# Reading a minibinder's interface with ArsD, swap by swap

The starting design is a helical minibinder of 77 residues that lays its second and third helices against ArsD, a bacterial arsenical resistance operon repressor.

Target sequence: MKIEFYEPAMCCTTGLCGPSVDERLVRLNEDLRRLQAEEPGITVERYAINQRPFKFRDNADVYKLVTANGKKILPVTTVDGKVVKTRNYPSYDEMRAELDRGTHES

Starting design: SSDLERFRRDFALASPEEKRFVRHMLRLVLELNEDLIREAGGDRRARRRAERAARLMTRQFIRAFLPHAERVRRAAQ

In silico complex, binder last:
Amino acid sequence: MKIEFYEPAMCCTTGLCGPSVDERLVRLNEDLRRLQAEEPGITVERYAINQRPFKFRDNADVYKLVTANGKKILPVTTVDGKVVKTRNYPSYDEMRAELDRGTHES
Amino acid sequence: SSDLERFRRDFALASPEEKRFVRHMLRLVLELNEDLIREAGGDRRARRRAERAARLMTRQFIRAFLPHAERVRRAAQ
């Protein structure tokens, strides 16, 4: 199972190196650390638009959303290539629910 | 800078589809940079930090484009 984040512009991969602390990113980083520890078989990748712009084109559904809605659609989250959340990061519970649906039911 | 000059040259040689993609993505990066600077407010030091971060993020985008454009040009030869 692969979770991918399509994110606004960031100086580094976690987003915590910017000019101010973003509490949403602190929480996301903590939730991802917890989730990966519980489920070591998952892959998590993060694509800031300024660092990995071509990833945005590689997923047609993400590209359509971004071109139609602009920056306000970010962040966008996909699970196994399918868009599951836009405009906000998923909570731990939301990510857990996606994993349980994909991992245990497939 | 030489990275910007290479970017402009490579952009001029890019296909119409590549130009549209790059133009759109760069526009979003610049809009996000403007938001970052606006969010710093009136504090001079906070604005300077935001401006430095914005320049870094733009350079990162330009550099992310350069390796891709080179691969596309070589594949077309």

The binder's Phe21, Met25, Leu28 and Phe65 cover a largely nonpolar surface that includes the target's Ile49, Pro53 and Phe54. Its Met57 lies along the target loop from Ala9 to Cys11, while Glu18 and Asp35 form salt bridges with the target's Arg57 and Lys71.

Nobody has measured binding here: every structure and outcome is a computed prediction. Each step makes swaps in the binder and compares the result with the reference, the best design so far.

## Aspartate in place of Glu18, asparagine in place of Phe61

Is the binder predicted to hold ArsD better with these two swaps? Yes, better, and both enter the reference.

Asp18, though shorter, keeps the salt bridge to the target's Arg57. Asn61 gives up the ring's contact with the target's Pro53, but keeps the backbone hydrogen bond to Asn50 and adds another to that residue's backbone. An amide plausibly suits this polar spot, although neither swap can be credited alone.

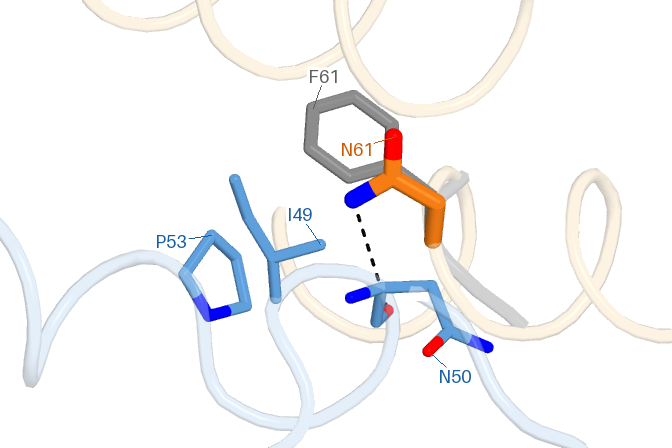
Asparagine in place of Phe61 near Ile49, Asn50 and Pro53, with the old side chain gray, the new one orange and the target's residues blue. Dashes in these pictures mark polar contacts in a single prediction; only those that persist from model to model count as bonds in the text.

## Tryptophan in place of Ala50

Does predicted binding drop with tryptophan at position 50? Yes, it drops steeply, and the reference stands.

Ala50, on the third helix, only grazes the target's Pro19. With tryptophan, the binder can no longer be placed reliably. There may be too little room for a large ring beside this loop.

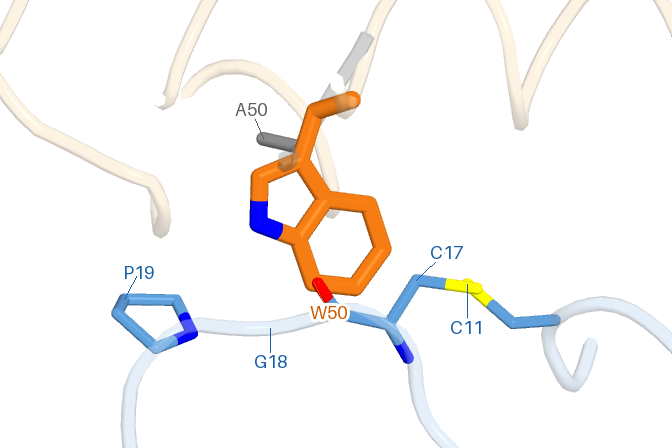
Tryptophan in place of Ala50, with the target's Cys11, Cys17, Gly18 and Pro19.

## Glutamate in place of Leu32

For predicted binding, is glutamate at position 32 an upgrade or a downgrade? An upgrade, and it joins the reference.

Leu32, on the second helix, rests against the target's Pro8, Ala9 and Lys71. Glutamate loses Pro8, keeps the others and forms a salt bridge with Lys71, which the binder's Glu31 now touches too. Pairing with the lysine's charge probably outweighs the lost nonpolar contact.

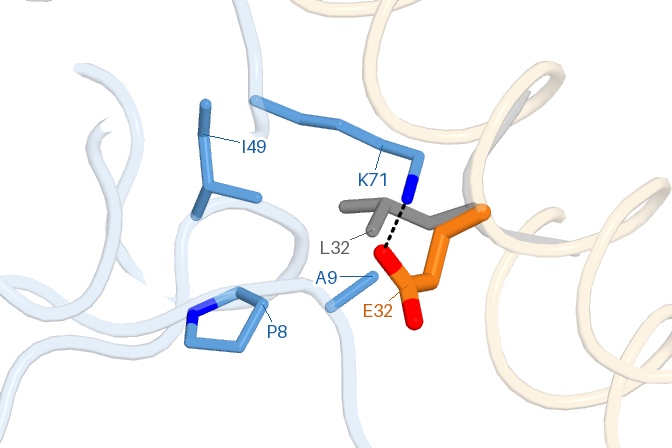
Glutamate in place of Leu32, with the target's Pro8, Ala9, Ile49 and Lys71.

## Serine in place of Met57

Is modelled binding lower or higher after serine replaces Met57? Much lower, so methionine stays.

Met57 stretches across the target's Ala9, Met10 and Cys11 and makes a backbone hydrogen bond with Asn50. Serine merely brushes Asn50, and the binder's Val29 and Leu36 lose contact with Ala9 and Pro19, respectively. The long nonpolar chain seems to anchor this side of the interface.

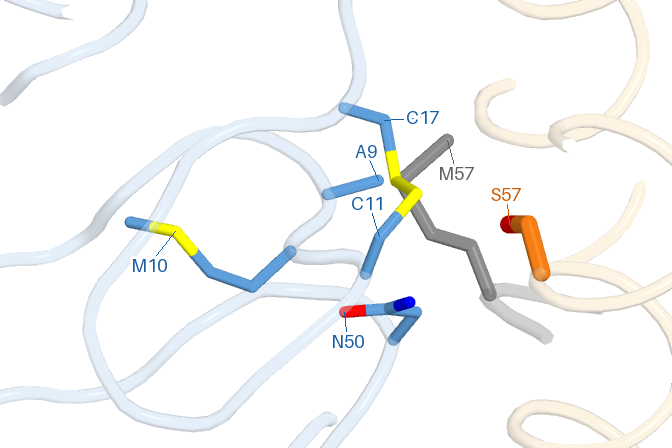
Serine in place of Met57, with the target's Ala9, Met10, Cys11, Cys17 and Asn50.

## Tryptophan in place of Leu36

Does tryptophan at position 36 help, hurt or make no difference? It hurts predicted binding, and we keep leucine.

Leu36 meets the target's Pro19, while tryptophan also reaches Cys11 and Gly18. However, the binder's Leu56 loses its contact with Cys11, and Gln60 loses its hydrogen bond to that residue's backbone. The ring apparently gains surface at its neighbors' expense.

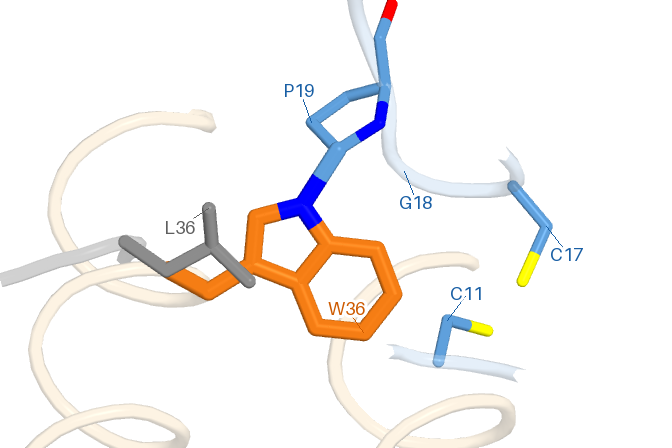
Tryptophan in place of Leu36, with the target's Cys11, Cys17, Gly18 and Pro19.

## Glutamate in place of Met25

Is the binder expected to bind better with glutamate at position 25? No, far worse, and the reference is unchanged.

Both side chains lie against the target's Ile49 and Pro53, so the contacts alone do not explain the loss. The likely cost is burying a charge against nonpolar groups that cannot replace the water it sheds.

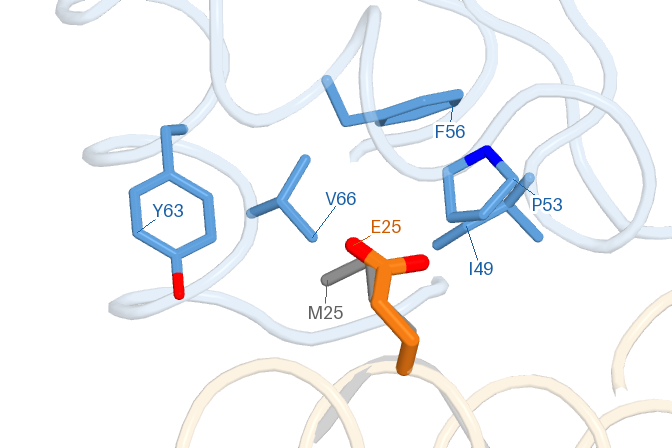
Glutamate in place of Met25, with the target's Ile49, Pro53, Phe56, Tyr63 and Val66.

## Serine in place of Ala53

Does computed binding fall with serine at position 53? No, it holds steady, and alanine remains.

The binder's Ala53 sits against the target's Pro19. Serine makes only glancing contact with Cys11 and the stretch from Cys17 to Pro19. Its hydroxyl seems small enough to fit, but finds no hydrogen bond to the target.

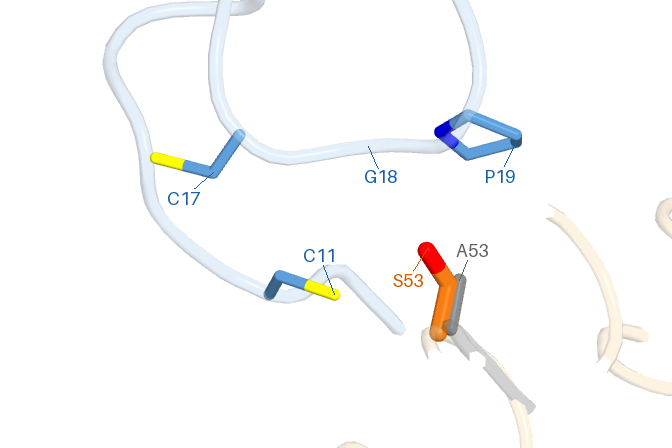
Serine in place of Ala53, with the target's Cys11, Cys17, Gly18 and Pro19.

## Glutamate in place of Ala64

Is glutamate at position 64 a predicted upgrade or downgrade? A large downgrade, and it is set aside.

Ala64 rests on the target's Pro53. Glutamate touches Gln51 as well, but the binder's Gln60 loses its hydrogen bond there, and Leu36 and Arg49 lose interactions with the target's Pro19. A longer, charged side chain may disturb how the third helix sits.

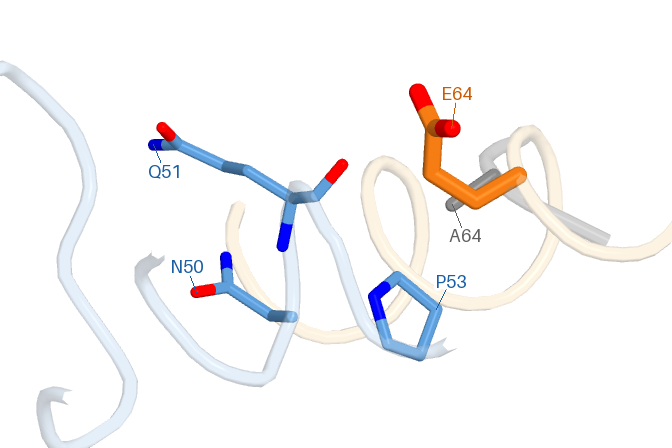
Glutamate in place of Ala64, with the target's Asn50, Gln51 and Pro53.

## Glycine in place of Asp35, asparagine in place of Phe65

Is predicted binding lower or higher after this pair of swaps? Far lower, so neither is kept.

Gly35 cannot make aspartate's salt bridge to the target's Lys71, and glycine also tends to loosen helices. Asn65 still touches the target's Pro53 but loses the aromatic contact with Phe54. A new salt bridge from the binder's Arg74 to the target's Asp58 does not compensate. Either swap, or both, could be responsible.

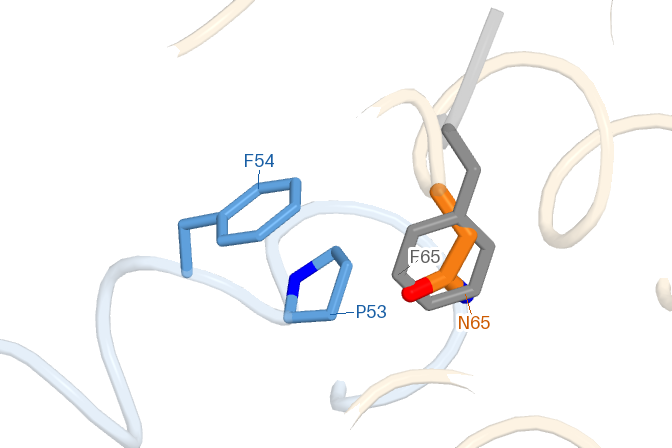
Asparagine in place of Phe65, with the target's Pro53 and Phe54.

## Tryptophan in place of Phe21, methionine in place of Leu56

Do these two swaps help, hurt or leave things level? They leave predicted binding about level, and the reference stands.

Trp21 keeps phenylalanine's contacts with the target's Pro53, Phe54, Arg57 and Tyr63, spreads to Ile49, Phe56, Val66 and Thr67, and hydrogen bonds to the Pro53 backbone. Met56 touches the target's Cys11 as leucine does. Meanwhile, the binder's Asn61 loses a hydrogen bond and Phe65 leaves Pro53, so gains and losses may cancel.

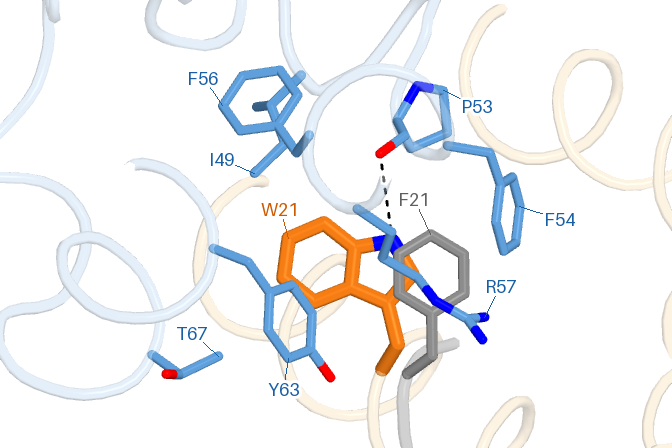
Tryptophan in place of Phe21, with the target's Ile49, Pro53, Phe54, Phe56, Arg57, Tyr63 and Thr67.

## Glutamate in place of Leu28

Does the binder do better with glutamate at position 28? No, its predicted binding is much worse, and leucine stays.

Glutamate keeps leucine's contacts with the target's Ile49, Gly70 and Lys71, adding a hydrogen bond to the lysine's backbone. Unlike Glu32, it makes no salt bridge, so it probably leaves an unpaired charge against Ile49. The binder's Arg49 also lets go of the target's Pro19.

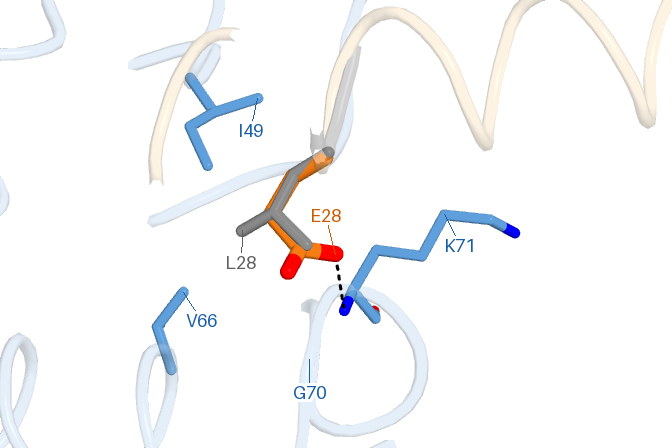
Glutamate in place of Leu28, with the target's Ile49, Val66, Gly70 and Lys71.

## Methionine in place of Leu28

Does modelled binding drop with methionine here? No, it stays about the same, and the reference keeps leucine.

Methionine covers the same target residues and also reaches Val66. Taken with the glutamate result, this suggests that nonpolar character matters more here than exact shape.

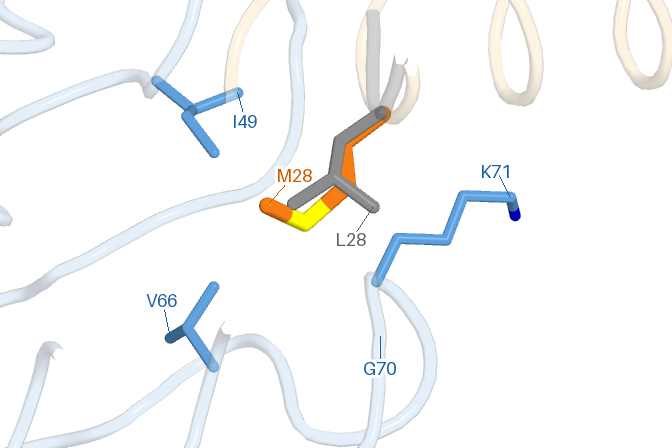
Methionine in place of Leu28, with the target's Ile49, Val66, Gly70 and Lys71.

## Lysine in place of Arg49

For expected binding, is lysine at position 49 an upgrade or a downgrade? Neither; it is a sideways move, and arginine remains.

The binder's Arg49 leans on the target's Pro19 and hydrogen bonds to its backbone. Lysine keeps the contact without the bond, which therefore appears to contribute little.

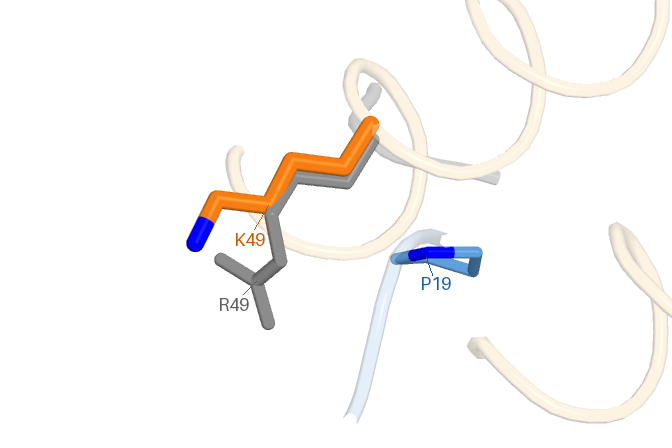
Lysine in place of Arg49, with the target's Pro19.

## Aspartate in place of Ala50, phenylalanine in place of Leu56

Is computed binding lower or higher after these swaps? Much lower, and both are left behind.

The binder shifts on the target. Asp50 skims the target's Leu16, where alanine skims Pro19, and Phe56 loses leucine's steady contact with Cys11. The binder's Leu36 also leaves Pro19. The new charge or the rigid ring may fit poorly by these loops, but this step cannot separate them.

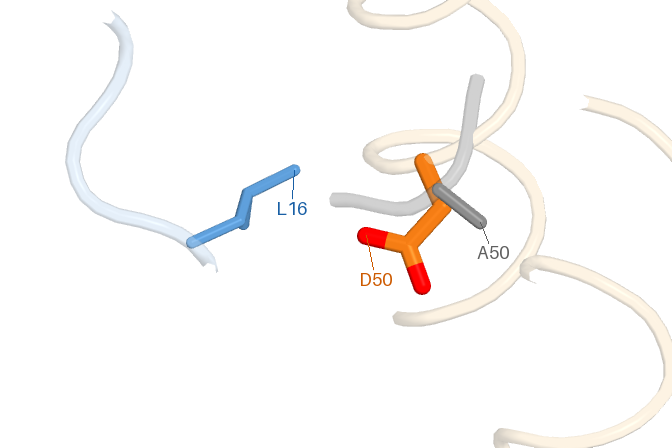
Aspartate in place of Ala50 near the target's Leu16, with the reference binder overlaid on the variant's pose.

## Tyrosine in place of Val29

Does tyrosine at position 29 help, hurt or change nothing? It hurts badly in the prediction, so valine stays.

Val29, on the second helix, nestles against the target's Ala9 and Asn50. With tyrosine, no dependable arrangement of the complex emerges. The space probably suits a compact side chain and cannot take the ring.

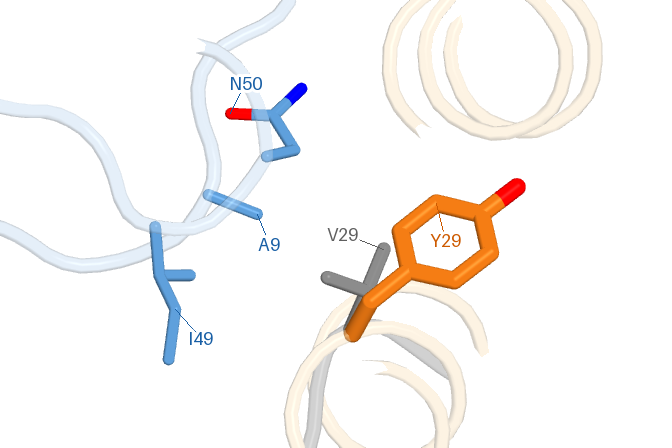
Tyrosine in place of Val29, with the target's Ala9, Ile49 and Asn50.

## Arginine in place of Met25

Is the binder predicted to bind better with arginine at position 25? No, far worse, and methionine is retained.

Methionine lies against the target's Ile49 and Pro53, whereas the arginine variant's placement is too uncertain to read contacts from. Since glutamate also fares badly, this nonpolar patch seems to reject charge of either sign.

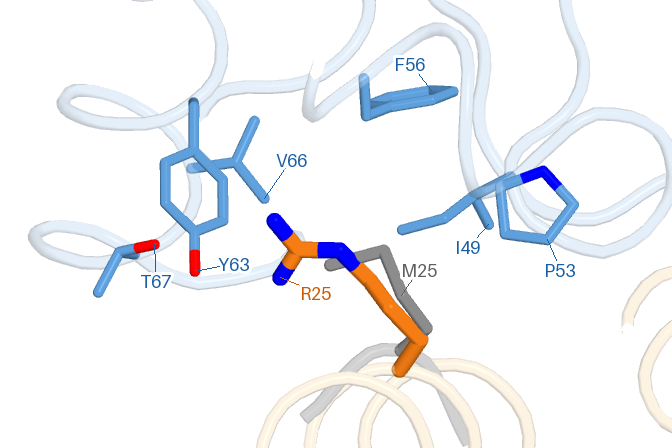
Arginine in place of Met25, with the target's Ile49, Pro53, Phe56, Tyr63, Val66 and Thr67.

## Alanine in place of Pro67

Does predicted binding drop with alanine at the binder's position 67? No, it climbs, and the swap enters the reference.

Neither side chain makes lasting contact with ArsD, and the binder's His24 loses its contact with the target's Thr67, so the contacts do not explain the gain. Proline cannot donate a backbone hydrogen bond, and alanine may steady the third helix, which carries nearby Phe65 and His68.

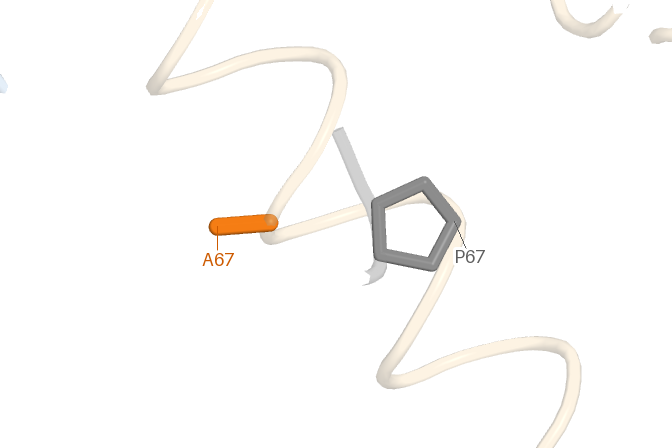
Alanine in place of Pro67, with no target residue near enough to draw.

## What ArsD wants from a binder

The best design carries Asp18, Glu32, Asn61 and Ala67. It is predicted to bind far better than the starting design, with a confidently modelled interface.

Final design: SSDLERFRRDFALASPEDKRFVRHMLRLVLEENEDLIREAGGDRRARRRAERAARLMTRQNIRAFLAHAERVRRAAQ

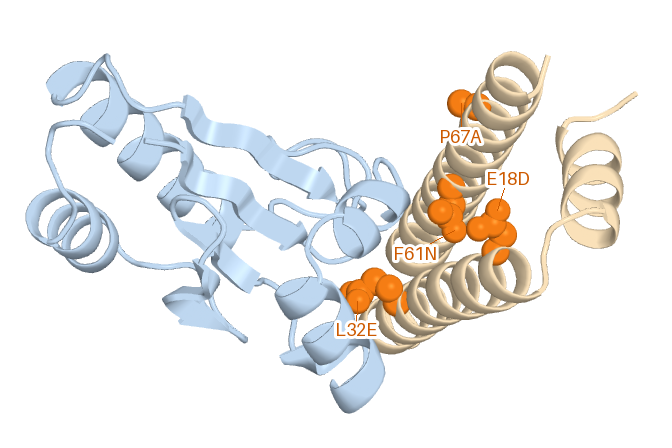
The whole final complex, with the target pale blue, the binder pale orange and the side chains that differ from the start as orange spheres.

The predictions favor a nonpolar center: binder Met25 and leucine or methionine at 28 over the target's Ile49, compact Val29 beside Ala9, and long Met57 along Ala9 to Cys11. Aromatic rings at binder positions 21 and 65 cover the target's Pro53 and Phe54, though neither position is tested alone.

Around that center, the favored design gives polar groups partners. Binder Asp18 meets the target's Arg57, Glu32 and Asp35 meet Lys71, and Gln60 and Asn61 hydrogen bond to Asn50. Small residues suit binder positions 50, 53 and 64, and alanine is preferred to proline at 67.

The predictions argue against charge at binder position 25, glutamate at 28 or 64, large rings at 29, 36 or 50, and shrinking Met57 to serine. Extra contacts alone do not ensure better predicted binding, especially when they cost the neighbors theirs.